# A minibinder against a bacterial putative oxidoreductase

The target is a putative oxidoreductase from bacteria.

Target sequence: MKPLRNSLPKISTLPLKTNVYAPFWITRAALPHLQAGSAIINTTSVQAYKPSPILLDYAQTKACLAIFTKSLAKQVAKRGIRVNAVAPGPYWTVLQSSGGQPDEKVKQFGKDTPMGRPGQPVEIAPLYVTLASDACSYTSGQVWCSDGGDGVV

Starting binder: GKIKVMIIVHGVKGDDEEDAKEFEELQEDVQEVADEINEESPDRKVAVAIVEYSADAGETLEELEEKLDKAIRKALKKAEEKLENQ

Folding the sequences together gives this model.
């Protein structure tokens, strides 16, 4: 059992600015320019659904983005605009191996997924394009997850 | 052919270079898939507008809002140029 925190750290404004304020303002600036048939795809995270104990601030801001997606979708549906999100699980980047992490941590990254590995960026990109396409014309307000089989969404 | 503007809103976590690299690779892969779809279906086009941004801890909310407005205008212009070249 992990010990409970006796106090919370001072809240960081950077995750709020990045994942809460910015998506709202980007959307507000973009909406007057979108036509019927347009789609907005946000990026949330598996952390919104199954958070790590050490990512408190990050996880709550990604949950805000998930609910923002659902609420916005309802508000713009009659304009013919769809709004969805993608929730990535662990994905491999070249910086993970060169970021000064111990070799043992690099070897463990993504191993806890049912597939036993992290995903590659090319494995999640099709979700964005598919959600934007006419193939998903009845899909709005949804979060699509790619997490190696964890199934957290 | 039907043409639409797609906006992918992707938050970058501060100055984290790893998040920026992941976003850049995603942007390239999404564009490749969109190009393949456009090639196979010339009467139906997918225009991709991708917004990259970061928030700075010292910015006021007004400064952040202005920065994001510029970023979305740039992304929309890039998407329009892509459509004109079709």
């Amino acid at each position: 059992m992990k010990p409970l925190r006796n106090s919370l750290p001072k809240i960081s404004t950077l995750p709020l600015k990045t994942n809460v304020y910015a998506p709202f303002w980007i959307t507000r600036a973009a909406l007057p320019h979108l036509q019927a048939g347009s789609a907005i795809i946000n990026t949330t995270s598996v952390q919104a659904y199954k958070p790590s104990p050490i990512l408190l601030d990050y996880a709550q801001t990604k949950a805000c983005l998930a609910i923002f997606t659902k609420s916005l979708a309802k508000q713009v549906a009659k304009r013919g605009i769809r709004v969805n999100a993608v929730a990535p699980g662990p994905y491999w980047t070249v910086l993970q191996s060169s970021g000064g992490q111990p070799d043992e941590k690099v070897k463990q990254f993504g191993k806890d997924t049912p597939m036993g590995r992290p995903g590659q960026p090319v494995e999640i990109a099709p979700l964005y394009v598919t959600l934007a396409s006419d193939a998903c014309s009845y899909t709005s307000g949804q979060v699509w997850c790619s997490d190696g089989g964890d199934g957290v969404v | 052919g039907k043409i639409k503007v797609m906006i992918i809103v992707h938050g970058v976590k501060g100055d984290d270079e790893e998040d920026a690299k992941e976003f850049e690779e995603l942007q390239e892969d999404v564009q490749e898939v969109a190009d393949e779809i456009n090639e196979e279906s010339p009467d139906r086009k997918v225009a991709v507008a991708i917004v990259e941004y970061s928030a700075d801890a010292g910015e006021t909310l007004e400064e952040l809002e202005e920065k994001l407005d510029k970023a979305i205008r740039k992304a929309l212009k890039k998407a329009e140029e892509k459509l004109e070249n079709q």

All structures and binding outcomes here are computed, not measured.

## The first strand and its flanks

The first mutant is I7→L. Binder I7, in the first strand, rests against target L34 and forms backbone hydrogen bonds with target A39 and I41. The replacement is predicted to be neutral, so the starting design remains the running best. Leucine keeps those bonds and trades L34 for target I40, apparently an even hydrophobic exchange.

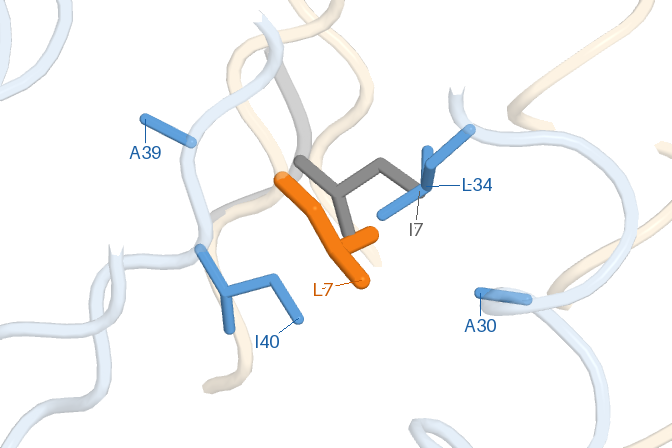
I7→L near target L34 and I40, with the old side chain gray, the new one orange and target residues blue. Here and below, any dashes link polar atoms that lie close in one sampled model; the discussion ignores those that don't recur across predictions.

In E18→H/Y53→V/A55→W, binder E18 starts against target L95, A55 against target K17, and Y53 against target T18, A22 and I26. The mutant ranks about the same and is dropped. H18 and V53 make no steady contact, while W55 adds target Y21, so gains may offset losses.

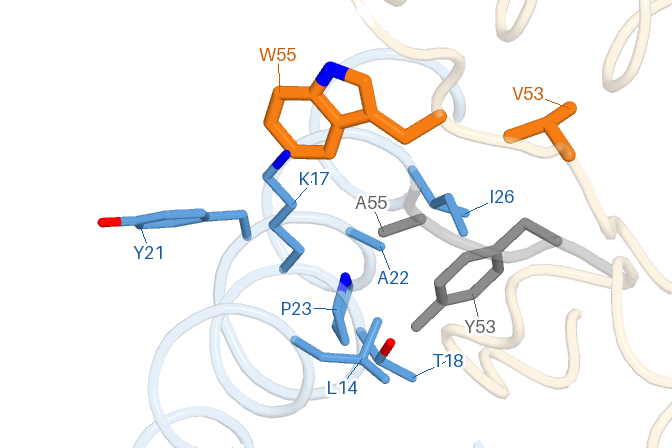
A55→W and Y53→V near target K17, Y21 and I26.

I7→Y puts a ring at the position touching target L34. It is predicted to be harmless but is not kept. Tyrosine reaches target I26, A30 and I40 and hydrogen-bonds to target T27, but the backbone bond to A39 goes. The site seems to tolerate bulk without rewarding it.

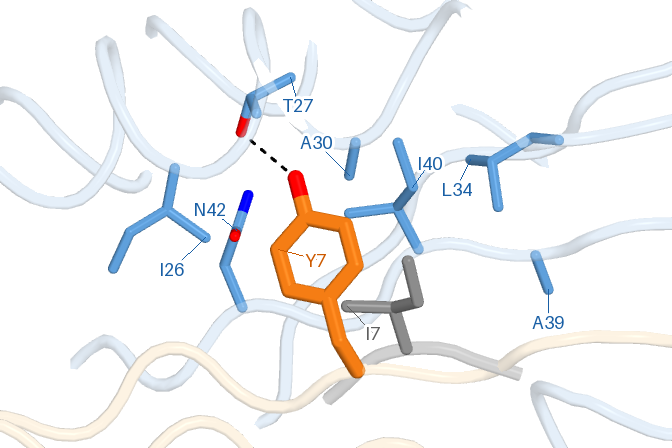
I7→Y near target I26, T27, A30 and I40.

M6→L/H10→Y/V33→L alters the binder's contacts with target I41 and A132 (from M6), T43 (from H10) and V129 (from V33). It ranks worse and is discarded. The binder cannot be placed reliably, leaving no contacts to explain the loss.

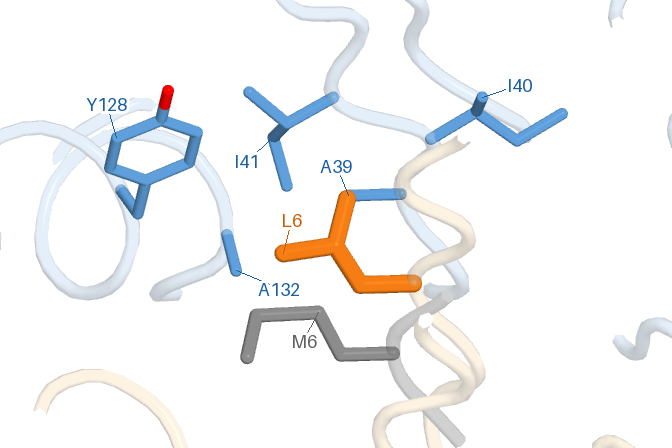
M6→L, overlaid on the earlier pose, near target I41 and A132.

## The binder's helices

G14→I/L26→T changes a loop glycine that grazes target L14 and a first-helix leucine lying on target A125 and Y128. The predicted effect is neutral, and the running best stands. Neither new residue holds a steady contact, suggesting that the leucine's packing is dispensable here.

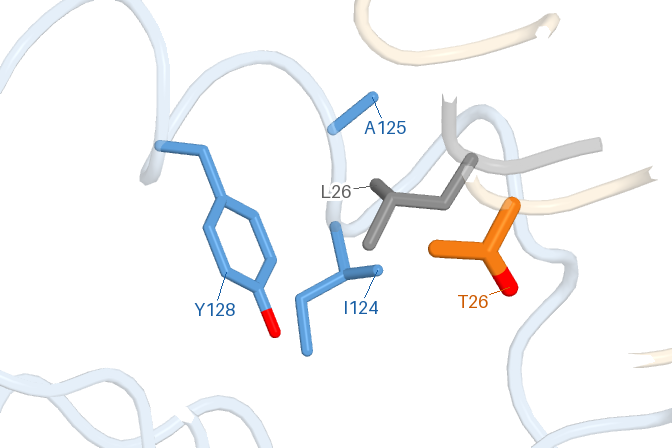
L26→T near target A125 and Y128.

L64→S/E65→W falls in the second helix. Both original residues touch target W25; L64 also meets target K17, and E65 forms a salt bridge with target R28. The pair is predicted to be deleterious and is dropped. No dependable pose emerges. Lost hydrophobic cover or tryptophan's bulk could be responsible, but neither is tested alone.

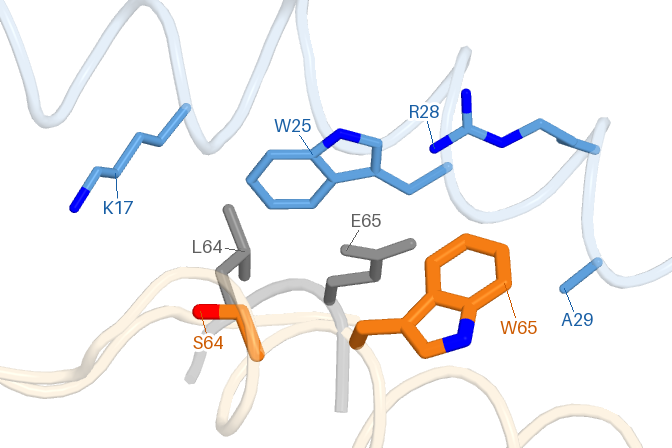
L64→S and E65→W near target K17, W25 and R28.

L26→R/L64→M/E65→D revisits those neighbours of target W25, along with the leucine on target A125 and Y128. It comes out level in the prediction and is not adopted. R26 lies along target P88, I124 and Y128, M64 makes only glancing contact, and D65 stays on W25 without the salt bridge. That bridge therefore looks optional.

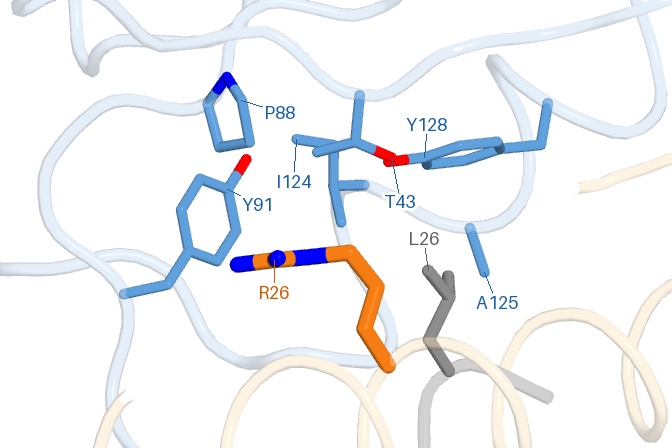
L26→R near target P88, I124 and Y128.

E22→L/V30→S/L64→R replaces the residues touching target T93 (E22), A125 and Y128 (V30), and K17 and W25 (L64). Its rank is about unchanged, so nothing carries forward. L22 and S30 only brush the target, while R64 stays on W25, perhaps because arginine's long aliphatic stem can stand in for leucine.

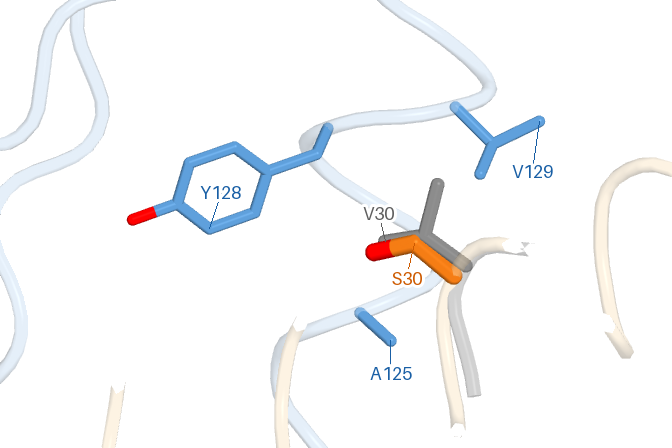
V30→S near target A125, Y128 and V129.

I37→Y changes a first-helix residue that sits against target V129. The mutant comes out far ahead in the prediction and becomes the running best. Tyrosine keeps V129 and extends to target S133, although binder L26 loses target A125. This replacement earns the credit alone, probably because the longer side chain covers surface that isoleucine cannot reach.

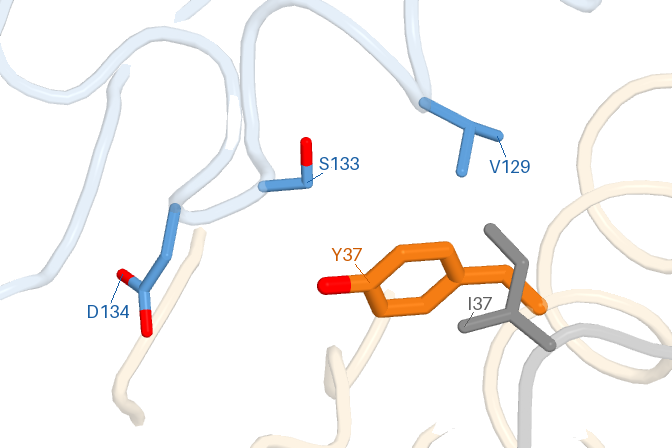
I37→Y near target V129, S133 and D134.

## The strand pairing and its surroundings

Before K4→R/V33→L/L61→D, binder K4 skims target G37, V33 touches target P126 and V129, and L61 meets target K17, Y21 and W25. The combination is predicted to be neutral and is set aside. R4 and D61 form salt bridges with target D134 and K17 respectively, and L33 adds target A125. However, binder Y37 loses V129 and a binder loop loses backbone bonds to K17, possibly cancelling the gains.

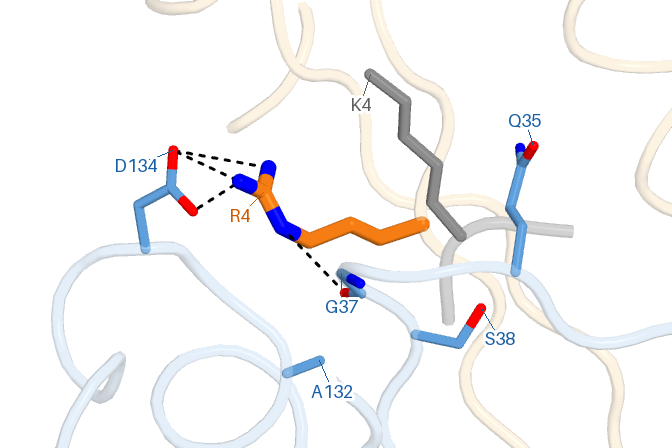
K4→R near target G37 and D134.

V9→N/I72→L changes a strand valine in faint contact with target I41 and T43, and a second-helix isoleucine on target I26, A29 and A30. Predicted to be beneficial, the pair joins Y37 in the running best. The binder shifts: N9 hydrogen-bonds to target T27 and N42 and pairs its backbone with I41 and T43, while L72 meets target H33. Longer strand pairing may help, though neither replacement is isolated.

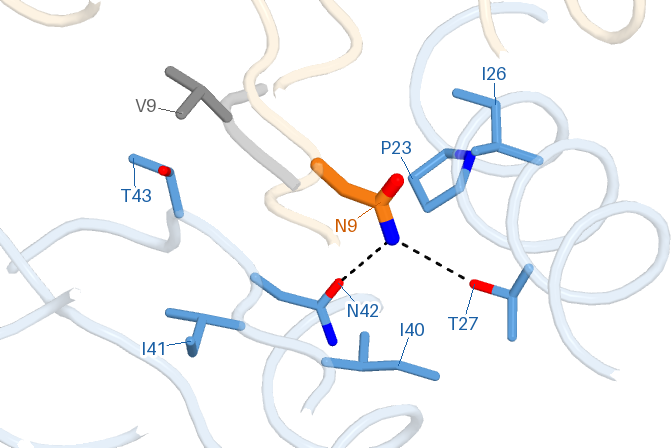
V9→N near target T27, I41, N42 and T43.

In M6→L/G11→P, the methionine starts among target I41, Y128, V129 and A132, and the glycine just reaches target K62. The predicted effect is strongly negative, and the mutant is discarded. It has no trustworthy pose. Branched leucine may fit less well than flexible methionine, and proline, which lacks a backbone NH, may disturb the strand.

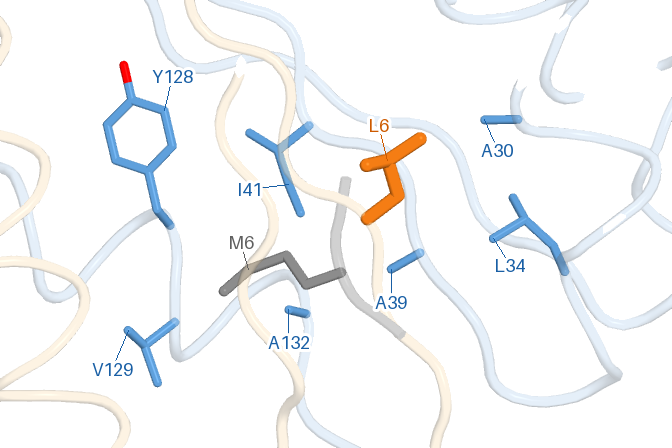
M6→L near target I41, Y128, V129 and A132.

G11→P/L61→D changes the same glycine near target K62, plus the leucine on target W25. It comes out behind in the prediction and is not kept. P11 meets target T18, D61 hardly contacts anything, and the binder moves, separating its I7 from target L34. Proline is a plausible cause, since D61 appeared in a neutral mutant, albeit on an earlier running best.

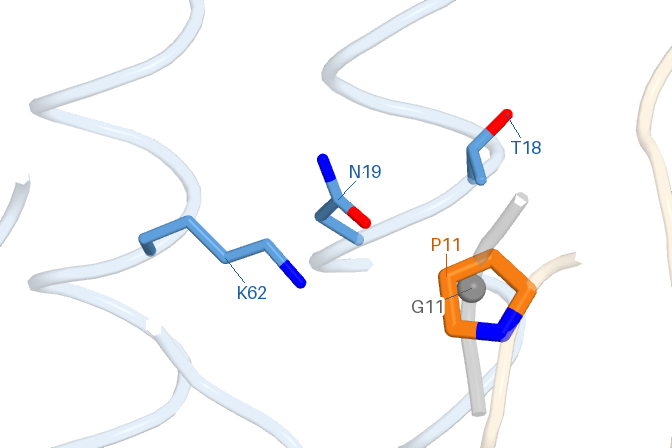
G11→P near target T18, N19 and K62.

N9→I/R44→V/Y53→H replaces the asparagine bonded to target T27 and N42, a loop arginine paired with target D134, and the second-strand tyrosine on target N19, A22, P23 and I26. It ranks far worse and is dropped. In a shifted pose, I9 touches P23 and I26 but lacks the backbone bond to target T43, V44 cannot form the salt bridge, and H53 loses N19 and P23. Any of these losses might contribute.

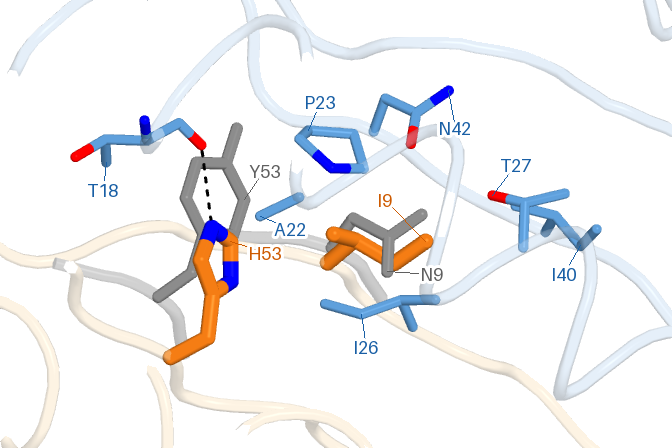
N9→I and Y53→H near target A22, P23 and I26.

I8→F/N9→H/A55→S acts on the binder's contacts with target Y128 (I8), T27 and N42 (N9), and P15 (A55). It is predicted to be very harmful, and the running best stays. The binder's placement is uncertain, so crowding of the paired strands by the new rings is only a guess.

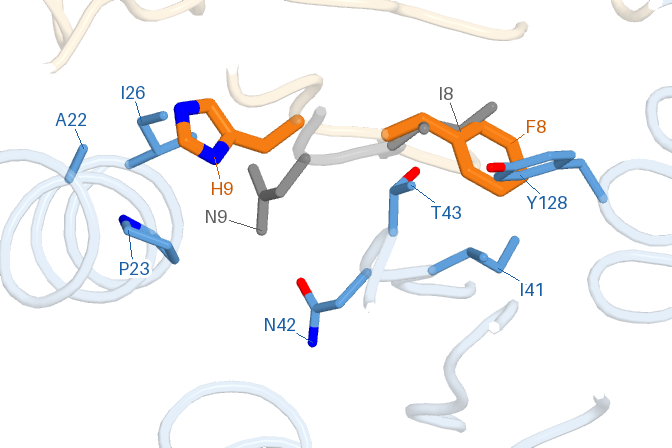
I8→F and N9→H, overlaid on the earlier pose, near target I41, N42 and Y128.

N9→I/H10→Y/E22→Y changes that asparagine again, with the histidine hydrogen-bonded to target T43 and the glutamate on target T93 and V94. The mutant ranks better and becomes the running best. I9 lies against target P23 and I26 while keeping backbone bonds to target I41 and T43. Y10 stays on T43, and Y22 spreads over target Y91, T93 and P121. Added packing with intact pairing may explain the gain. I9 and Y10 each also occur in a losing mutant, so context appears to matter.

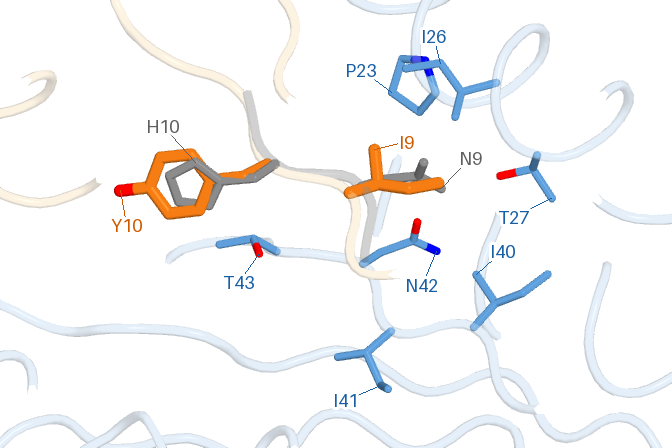
N9→I and H10→Y near target P23, I26, I41 and T43.

## The whole interface

The best design overall is V9→I/H10→Y/E22→Y/I37→Y/I72→L relative to the start. It ranks far better than the starting binder, with a confidently predicted interface.

Final binder: GKIKVMIIIYGVKGDDEEDAKYFEELQEDVQEVADEYNEESPDRKVAVAIVEYSADAGETLEELEEKLDKALRKALKKAEEKLENQ

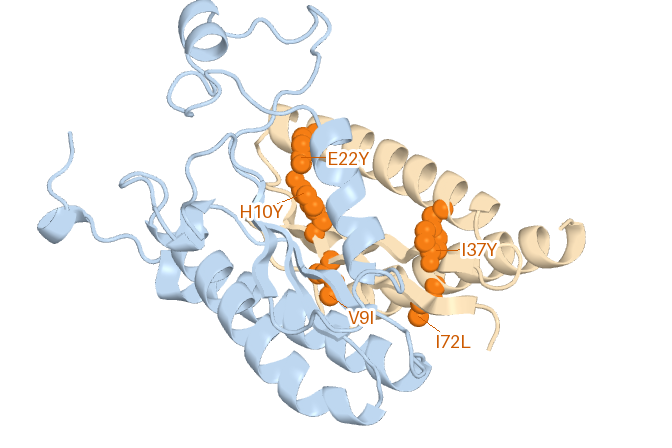
The final complex, with the target pale blue, the binder pale orange and side chains that differ from the start as orange spheres.

The predictions favor a binder strand whose positions 5, 7 and 9 pair with the backbone of target A39, I41 and T43. Methionine suits position 6, position 7 accepts aliphatic or aromatic side chains, and position 9 can take asparagine or isoleucine when that pairing holds.

On the first helix, the clearest preference is tyrosine at 37, against target V129 and S133; tyrosine at 22 has support only in combination. On the second, leucines at 61, 64, 68 and 72 line the target helix from A22 to H33, and other long side chains are tolerated at 64 in the starting design. Extra salt bridges bring no evident predicted gain.

The predictions argue against leucine at binder position 6, proline at 11, paired rings at 8 and 9, L64→S/E65→W, and giving up R44 and Y53 together, though each warning comes from mutants with several replacements.